The target is an HMA domain-containing protein from a Thermotogota bacterium, possibly just one domain of it: MMNRLHILQFSQQLEESQAREIESLLEKLEGVIQAGVDADAGTLEVEYDDAVVSKFQIADFLKSHGYSVRV

The starting binder is a nanobody (VHH): QVQLVESGGGLVQAGGSLRLSCAASGSIPSKNIMGWYRQAPGKQRELVAAINTGGDALYADSVKGRFTISRDNAKNTVYLQMNSLKPGDTAVYYCNLAQFVNRRLQLYWGQGTQVTVSS

Co-folded model of the target and the binder:
Amino acid sequence: MMNRLHILQFSQQLEESQAREIESLLEKLEGVIQAGVDADAGTLEVEYDDAVVSKFQIADFLKSHGYSVRV
Amino acid sequence: QVQLVESGGGLVQAGGSLRLSCAASGSIPSKNIMGWYRQAPGKQRELVAAINTGGDALYADSVKGRFTISRDNAKNTVYLQMNSLKPGDTAVYYCNLAQFVNRRLQLYWGQGTQVTVSS
């Protein structure tokens, strides 16, 4: 079990409501410990248990909800 | 609280190099992300590069292959080596530290250092 803190960059501009939605979605994803979105910079800081979920799976999850990110 | 001290900006001709440094002091958990953002006049602040305490880095597409981010965890210091500078790199560069404290994301910013690239 290894907790990681990573930053991801969204490929689109975000509204504050989208940032709060993304945080809410990620809080429910197994393995994600906490997440914070800076809508102005379009960045996500996420802490996760890399034995349960990978940063690539987090990116795919976001893509399935309409949010493209670079890892 | 966290304080960030930046250095290394300046004026340089296109094709030149600069190295930015930023030292963080204060209450810093072992897991954090440090990085550099930039803001040119009339534009939104954008991520340039960031690196976690494990050494994993993320770069903006516009700087890949030209800029290198690194960090010294013992000193809580982040570095940005900027090579092959272009006039489009002209901006104020801000050091950033991101960490979670009490389940909330805390962002700290430096004062900014001007980088000007002349043609």
């Amino acid at each position: 079990m290894m907790n990681r803190l990573h930053i991801l960059q969204f490929s689109q501009q975000l509204e504050e409501s989208q940032a709060r939605e993304i945080e809410s979605l990620l809080e429910k994803l197994e393995g994600v410990i906490q997440a914070g979105v800076d809508a102005d910079a379009g960045t996500l800081e996420v802490e996760y248990d890399d034995a349960v979920v990978s940063k690539f799976q987090i990116a795919d999850f976001l893509k399935s909800h309409g949010y493209s990110v670079r890892v | 609280q966290v304080q960030l001290v930046e250095s290394g900006g300046g004026l340089v001709q296109a094709g030149g190099s600069l190295r930015l440094s930023c030292a963080a002091s204060g209450s810093i958990p072992s897991k954090n992300i440090m990085g550099w953002y930039r803001q040119a006049p009339g534009k939104q602040r954008e991520l340039v590069a960031a690196i976690n305490t494990g050494g994993d880095a993320l770069y903006a597409d516009s700087v890949k292959g030209r800029f290198t981010i690194s960090r010294d965890n013992a000193k809580n210091t982040v570095y940005l080596q900027m090579n092959s500078l272009k006039p489009g790199d002209t901006a104020v560069y801000y050091c950033n530290l991101a960490q979670f404290v009490n389940r909330r994301l805390q962002l700290y910013w430096g004062q900014g250092t001007q980088v000007t690239v002349s043609s």

The site lies mostly on the target's β-strands. Target Leu5 and Ile7 offer hydrophobic surface, Ala35 and Gly36 form a stretch with little side-chain bulk, and Asp38, Glu45 and Glu47 supply negative charge. The nanobody covers this face with all three CDR loops and part of its framework. Numbering is sequential along each chain and follows no antibody scheme. Every structure and binding outcome described here is predicted by computation rather than measured.

## Step 1: Leu105→Tyr

Leu105→Tyr in CDR3 sends computed binding sharply down. The leucine rests against target Gly36 and Glu45, whereas the tyrosine variant cannot be placed reliably on the target. A long, rigid ring may not fit so close to the strand.

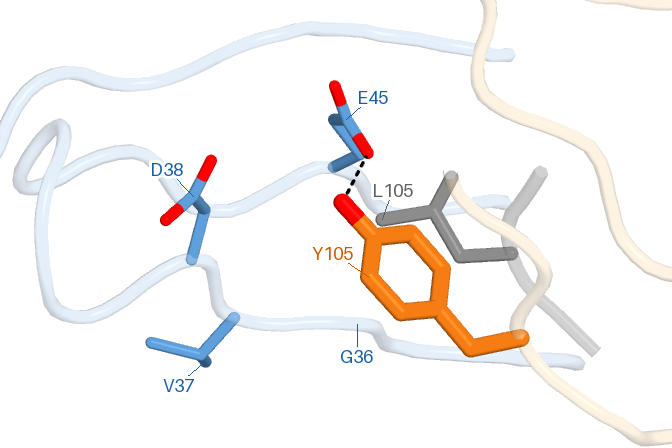
Binder Leu105→Tyr, with the old side chain in gray, the new one in orange, and target Gly36, Val37, Asp38 and Glu45 in blue. Each close-up shows one of several predicted models, with close polar atoms joined by dashes; a bond that most other predictions lack is treated as absent in the text.

## Step 2: Phe100→Tyr

For Phe100→Tyr, also in CDR3, the predicted effect is strongly negative. The phenylalanine lies across target Leu5, Gln34, Ala35, Gly36, Glu45 and Glu47. Tyrosine adds only a hydroxyl, yet no dependable binding arrangement emerges, suggesting that this group finds no room or no hydrogen-bond partner.

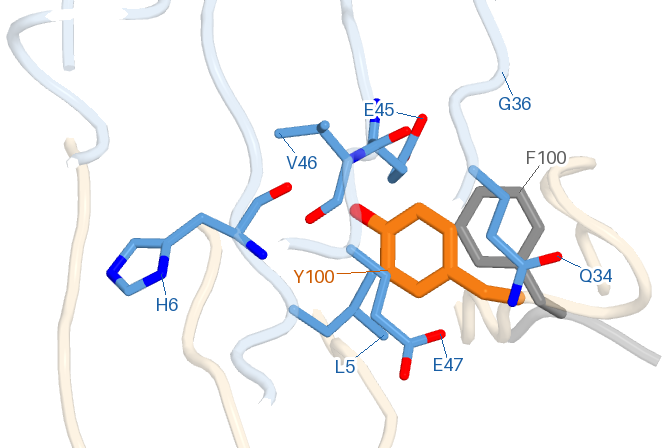
Phe100→Tyr, overlaid on the earlier design's pose, near target Leu5, Gln34, Glu45 and Glu47.

## Step 3: Ala98→Arg

With Ala98→Arg in CDR3, computed binding goes down steeply. Alanine simply touches target Glu45, while arginine forms salt bridges with Asp38 and Glu45 and a hydrogen bond to Thr43. Elsewhere, however, hydrogen bonds from binder Gln44 to target Gln13 and from binder Tyr59 to target Arg70 disappear. Fitting the arginine may shift the whole nanobody, at a cost greater than the local gains.

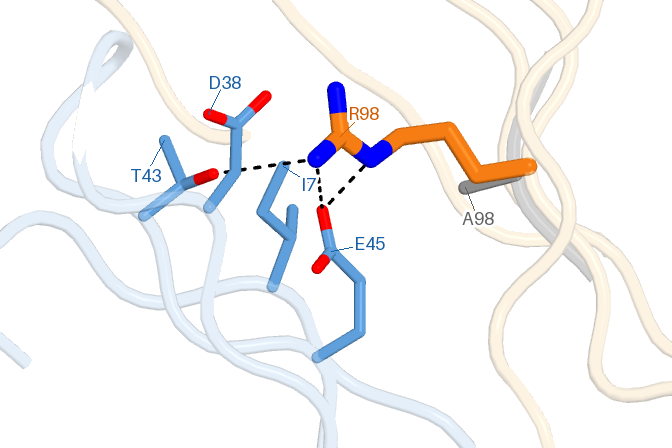
Ala98→Arg beside target Ile7, Asp38, Thr43 and Glu45.

## Step 4: Phe100→Ser

The replacement Phe100→Ser has a large negative predicted effect. The ring's broad contact with the target strands gives way to an uncertain complex. Serine is probably too small and polar to cover that surface.

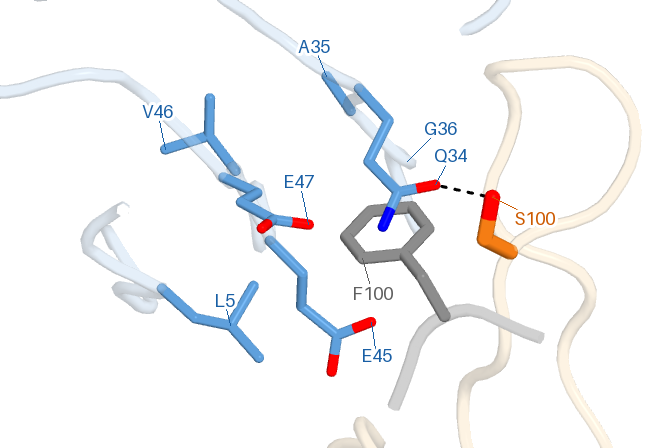
Phe100→Ser with target Leu5, Gln34 to Gly36 and Glu45 to Glu47.

## Step 5: Phe100→Leu

Computed binding goes far down with Phe100→Leu. Leucine keeps the position nonpolar, but the variant has no convincing placement on the target. A branched side chain may be a poor substitute for a flat ring over target Ala35 and Gly36.

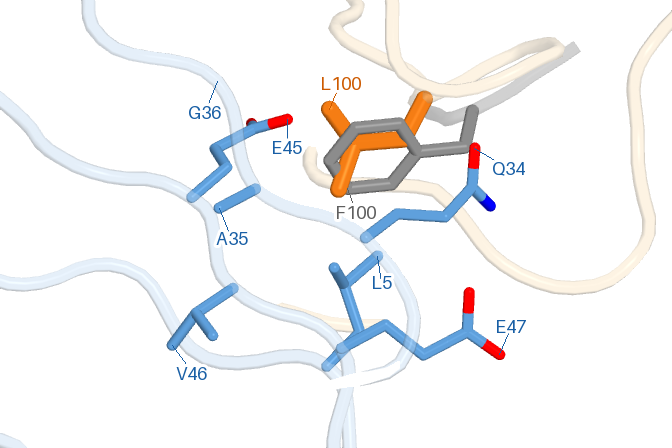
Phe100→Leu among target Leu5, Gln34, Ala35, Gly36 and Glu45.

## Step 6: Pro29→Ala

Pro29→Ala in CDR1 makes computed binding go up, and this variant becomes the current lead. Neither residue makes lasting contact with the target, but nearby binder Lys31 now reaches target Leu5. Proline restricts the backbone, so removing it may let the loop settle more comfortably.

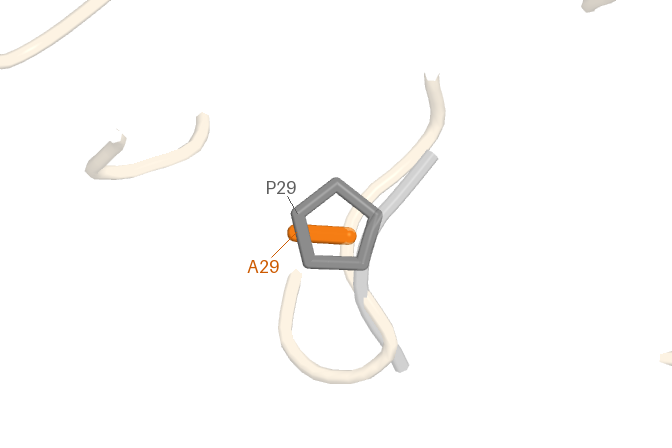
Pro29→Ala, with no target residue near enough to be drawn.

## Step 7: Leu107→Gly

The predicted effect of Leu107→Gly in CDR3 is negative. Leucine leans on target Asp38, while glycine has no stable contact. Binder Asn52 and Asp56 pick up target His6, but framework contacts with target Gln9, Gln13 and Ala41 are lost. Removing the side chain may loosen this end of the interface.

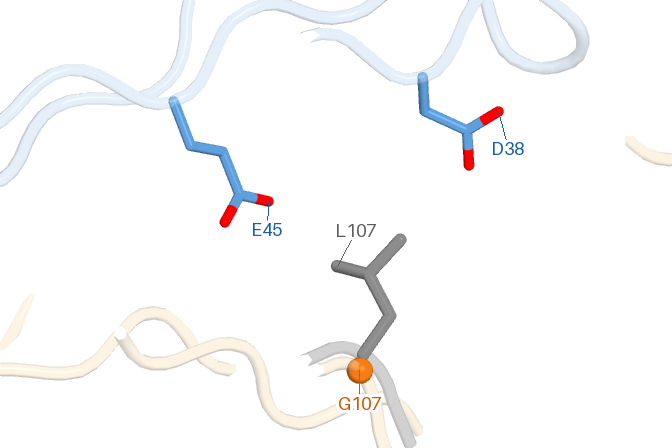
Leu107→Gly near target Asp38 and Glu45.

## Step 8: Phe100→Tyr

Made alongside Ala29, Phe100→Tyr takes computed binding sharply down. In the current lead the ring meets target Leu5, Gln34, Ala35 and Glu45; with tyrosine, the complex is too uncertain to read. The altered CDR1 apparently does nothing to accommodate the hydroxyl.

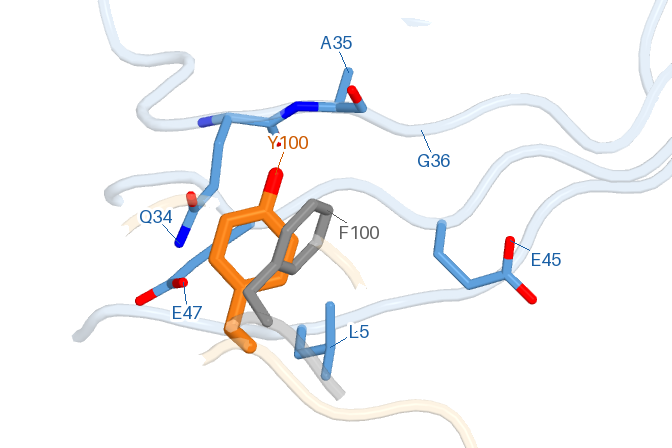
Phe100→Tyr, superimposed on the earlier design's pose, with target Leu5, Gln34, Ala35 and Glu45.

## Step 9: Leu105→Arg

Computed binding goes down with Leu105→Arg. Arginine keeps leucine's contact with target Gly36 and turns the one with Glu45 into a salt bridge. Meanwhile, binder Lys31, Leu58 and Leu107 lose touch with target Leu5, Val71 and Asp38, respectively. The new charge pair seems not to repay the disturbed packing.

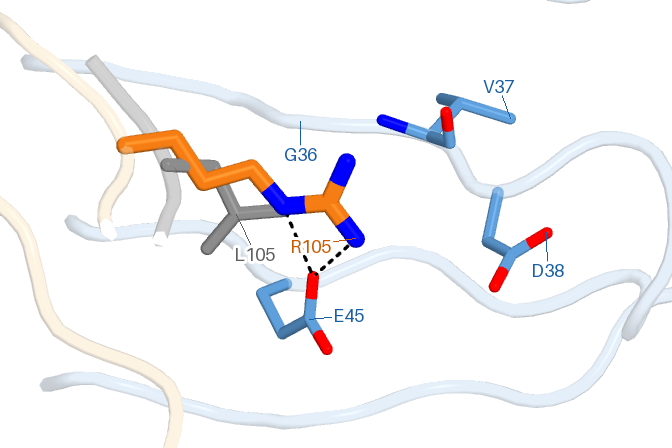
Leu105→Arg facing target Gly36, Val37, Asp38 and Glu45.

## Step 10: Phe100→Ser

On the current lead, the predicted effect of Phe100→Ser is heavily negative. As in step 4, no trustworthy complex results. The likely cause is the loss of the ring that covers target Leu5 and Ala35.

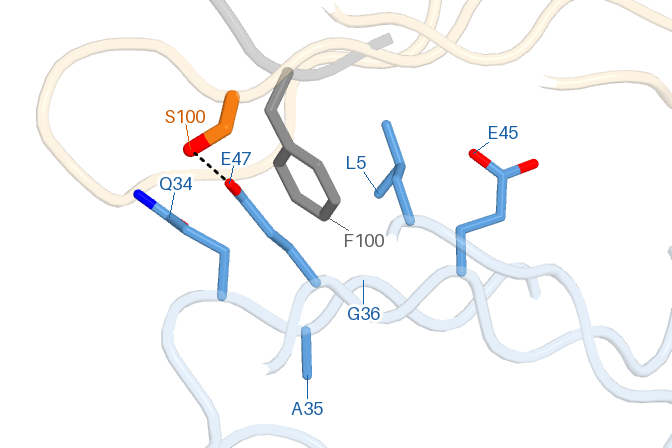
Phe100→Ser near target Leu5, Gln34, Ala35 and Glu45.

## Step 11: Phe100→Trp

Phe100→Trp drives computed binding far down. Tryptophan is aromatic too, but the variant finds no well-defined position on the target. Its double ring may be too large for the space phenylalanine fills between target Leu5, Gln34 and Glu45.

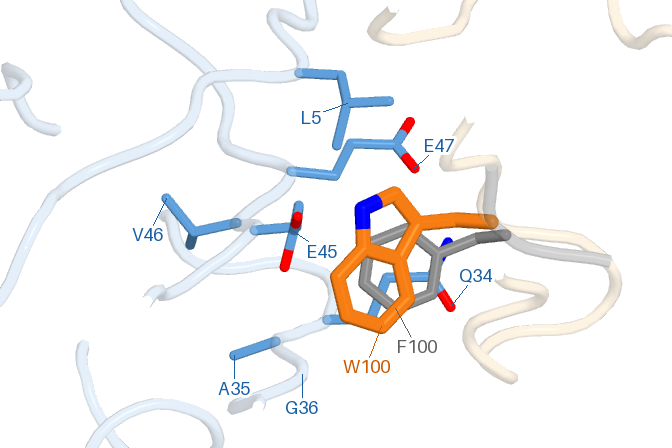
Phe100→Trp, overlaid on the earlier design's pose, with target Leu5, Gln34 to Gly36 and Glu45 to Glu47.

## Step 12: Lys31→Leu

Lys31→Leu in CDR1 has a positive predicted effect and joins Ala29 in the current lead. Like lysine, leucine touches target Asn3 and Leu5, and it also reaches Glu47. Binder Arg103 gains contact with target Gln34, while binder Leu58 loses target Val71. The lysine forms no salt bridge here, so a nonpolar side chain plausibly does the same packing without the cost of partly burying a charge.

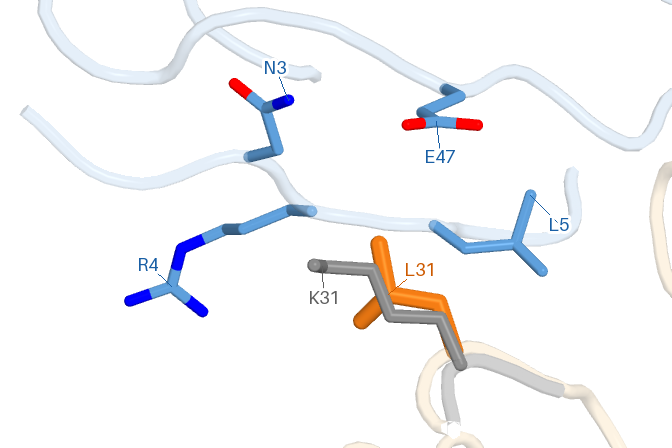
Lys31→Leu beside target Asn3, Arg4, Leu5 and Glu47.

## Step 13: Phe100→Leu

With Ala29 and Leu31 in place, Phe100→Leu brings computed binding steeply down. Leucine still meets target Leu5, Gln34 and Ala35, adding Val46 and a backbone hydrogen bond to Gln34, but it misses Glu45 and Glu47. Binder Leu47, Leu58 and Ala98 also give up contacts. The ring's full span appears to help seat the nanobody.

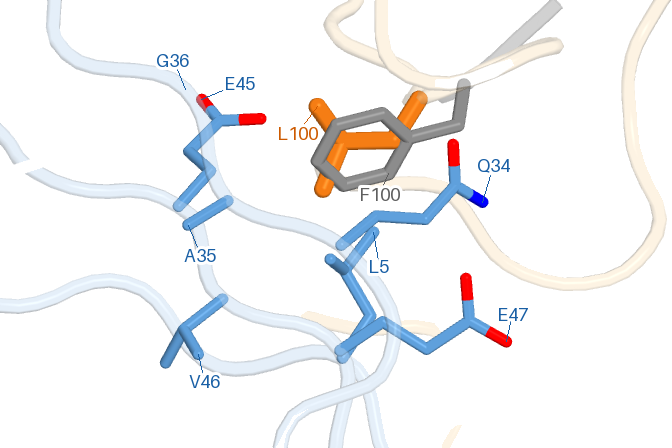
Phe100→Leu with target Leu5, Gln34, Ala35 and Glu45 to Glu47.

## Step 14: Leu107→Lys

Computed binding goes up with Leu107→Lys, which is carried forward in the current lead. Where leucine only rests against target Asp38, lysine forms salt bridges with Asp38 and Glu45 and donates a hydrogen bond to Thr43. A flexible, positive side chain suits this acidic patch. Binder Arg98 reaches the same partners in step 3, but Lys107 does so with no contacts lost elsewhere, which may explain the difference.

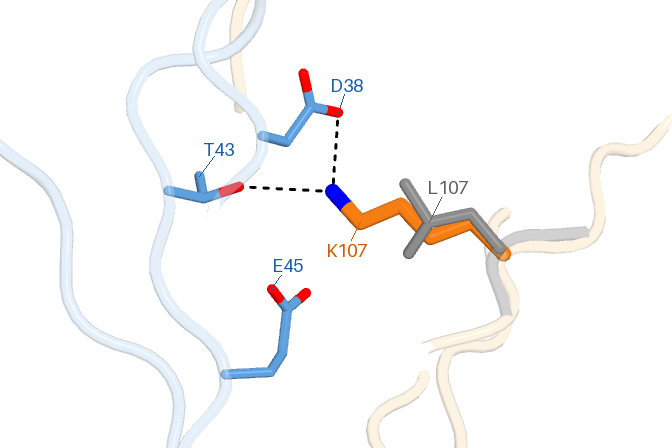
Leu107→Lys facing target Asp38, Thr43 and Glu45.

## Step 15: Ala98→Pro

For Ala98→Pro, the predicted effect is negative. Both residues touch target Glu45; binder Tyr37 loses target Ala41, while CDR2 gains contacts with target His6. These shifts do not clearly explain the result, though proline may strain the backbone at the base of CDR3.

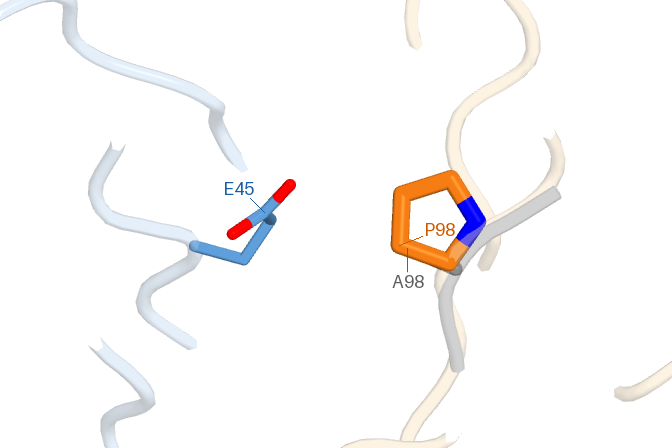
Ala98→Pro next to target Glu45.

## Step 16: Ala98→Leu

Ala98→Leu pushes computed binding far down. Contact with target Glu45 persists, but binder Leu47 and Lys107 both lose target Thr43, and the backbone hydrogen bond from binder Tyr59 to target Arg70 breaks. As with arginine, extra bulk here seems to displace other parts of the interface.

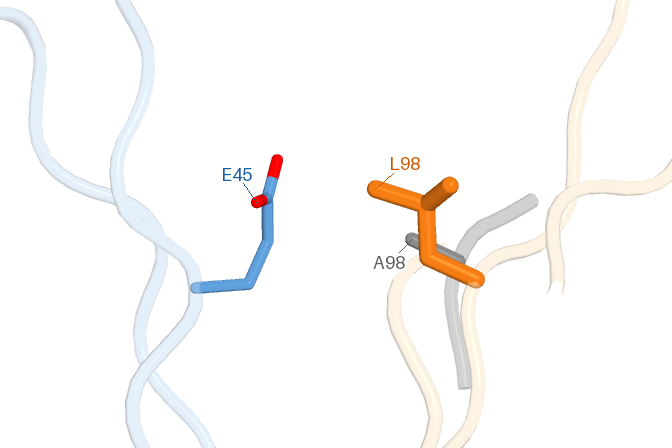
Ala98→Leu next to target Glu45.

## Step 17: Ile33→Tyr

The predicted effect of Ile33→Tyr in CDR1 is strongly negative. Isoleucine lies along target Leu5, His6 and Ile7, and tyrosine keeps only Leu5 and Ile7. Binder Leu58 also parts from target Leu8, and binder Tyr59 from target Arg70, suggesting that the larger ring props CDR2 away from the surface.

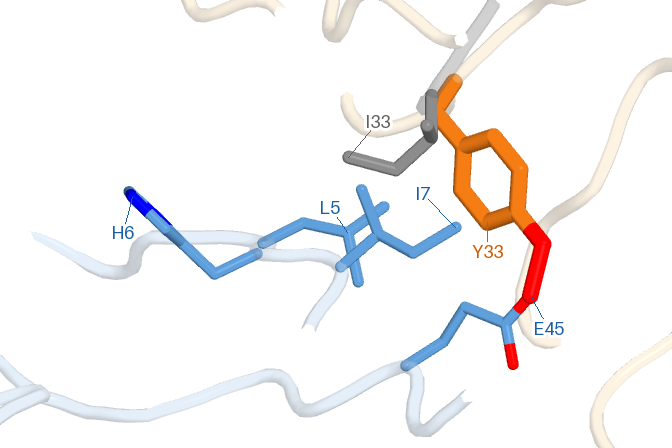
Ile33→Tyr with target Leu5, His6, Ile7 and Glu45.

## What the target wants

The best design overall carries Pro29→Ala, Lys31→Leu and Leu107→Lys. Its computed binding is far above that of the start, and its interface is predicted with confidence.

Its sequence is: QVQLVESGGGLVQAGGSLRLSCAASGSIASLNIMGWYRQAPGKQRELVAAINTGGDALYADSVKGRFTISRDNAKNTVYLQMNSLKPGDTAVYYCNLAQFVNRRLQKYWGQGTQVTVSS

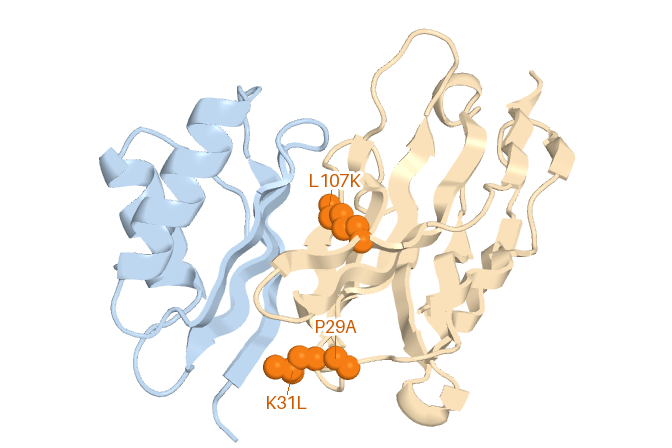
The whole final complex, with the target in pale blue, the binder in pale orange and the side chains that differ from the start as orange spheres.

The predictions favor a closely fitted nonpolar center. Binder position 100 calls for phenylalanine over target Leu5, Gln34, Ala35 and Glu45, since tyrosine, tryptophan, leucine and serine all fare much worse. Around it, binder Ile33, a small Ala98 and Leu105 outperform each alternative tried. In CDR1, the models also prefer leucine at 31, against target Leu5, and alanine over proline at 29.

Positive charge is favored at binder position 107, where lysine reaches target Asp38, Glu45 and Thr43. Further modelled support comes from untested positions: binder Leu47, Ala50 and Leu58 cover target Ile7, and binder Arg45, Asp56 and Asp61 pair with target Asp38, Arg4 and Arg70, respectively.

The predictions argue against added bulk at binder positions 33, 98 and 105, proline at 98 and glycine at 107. A new salt bridge to this target appears to help only when the surrounding fit is preserved.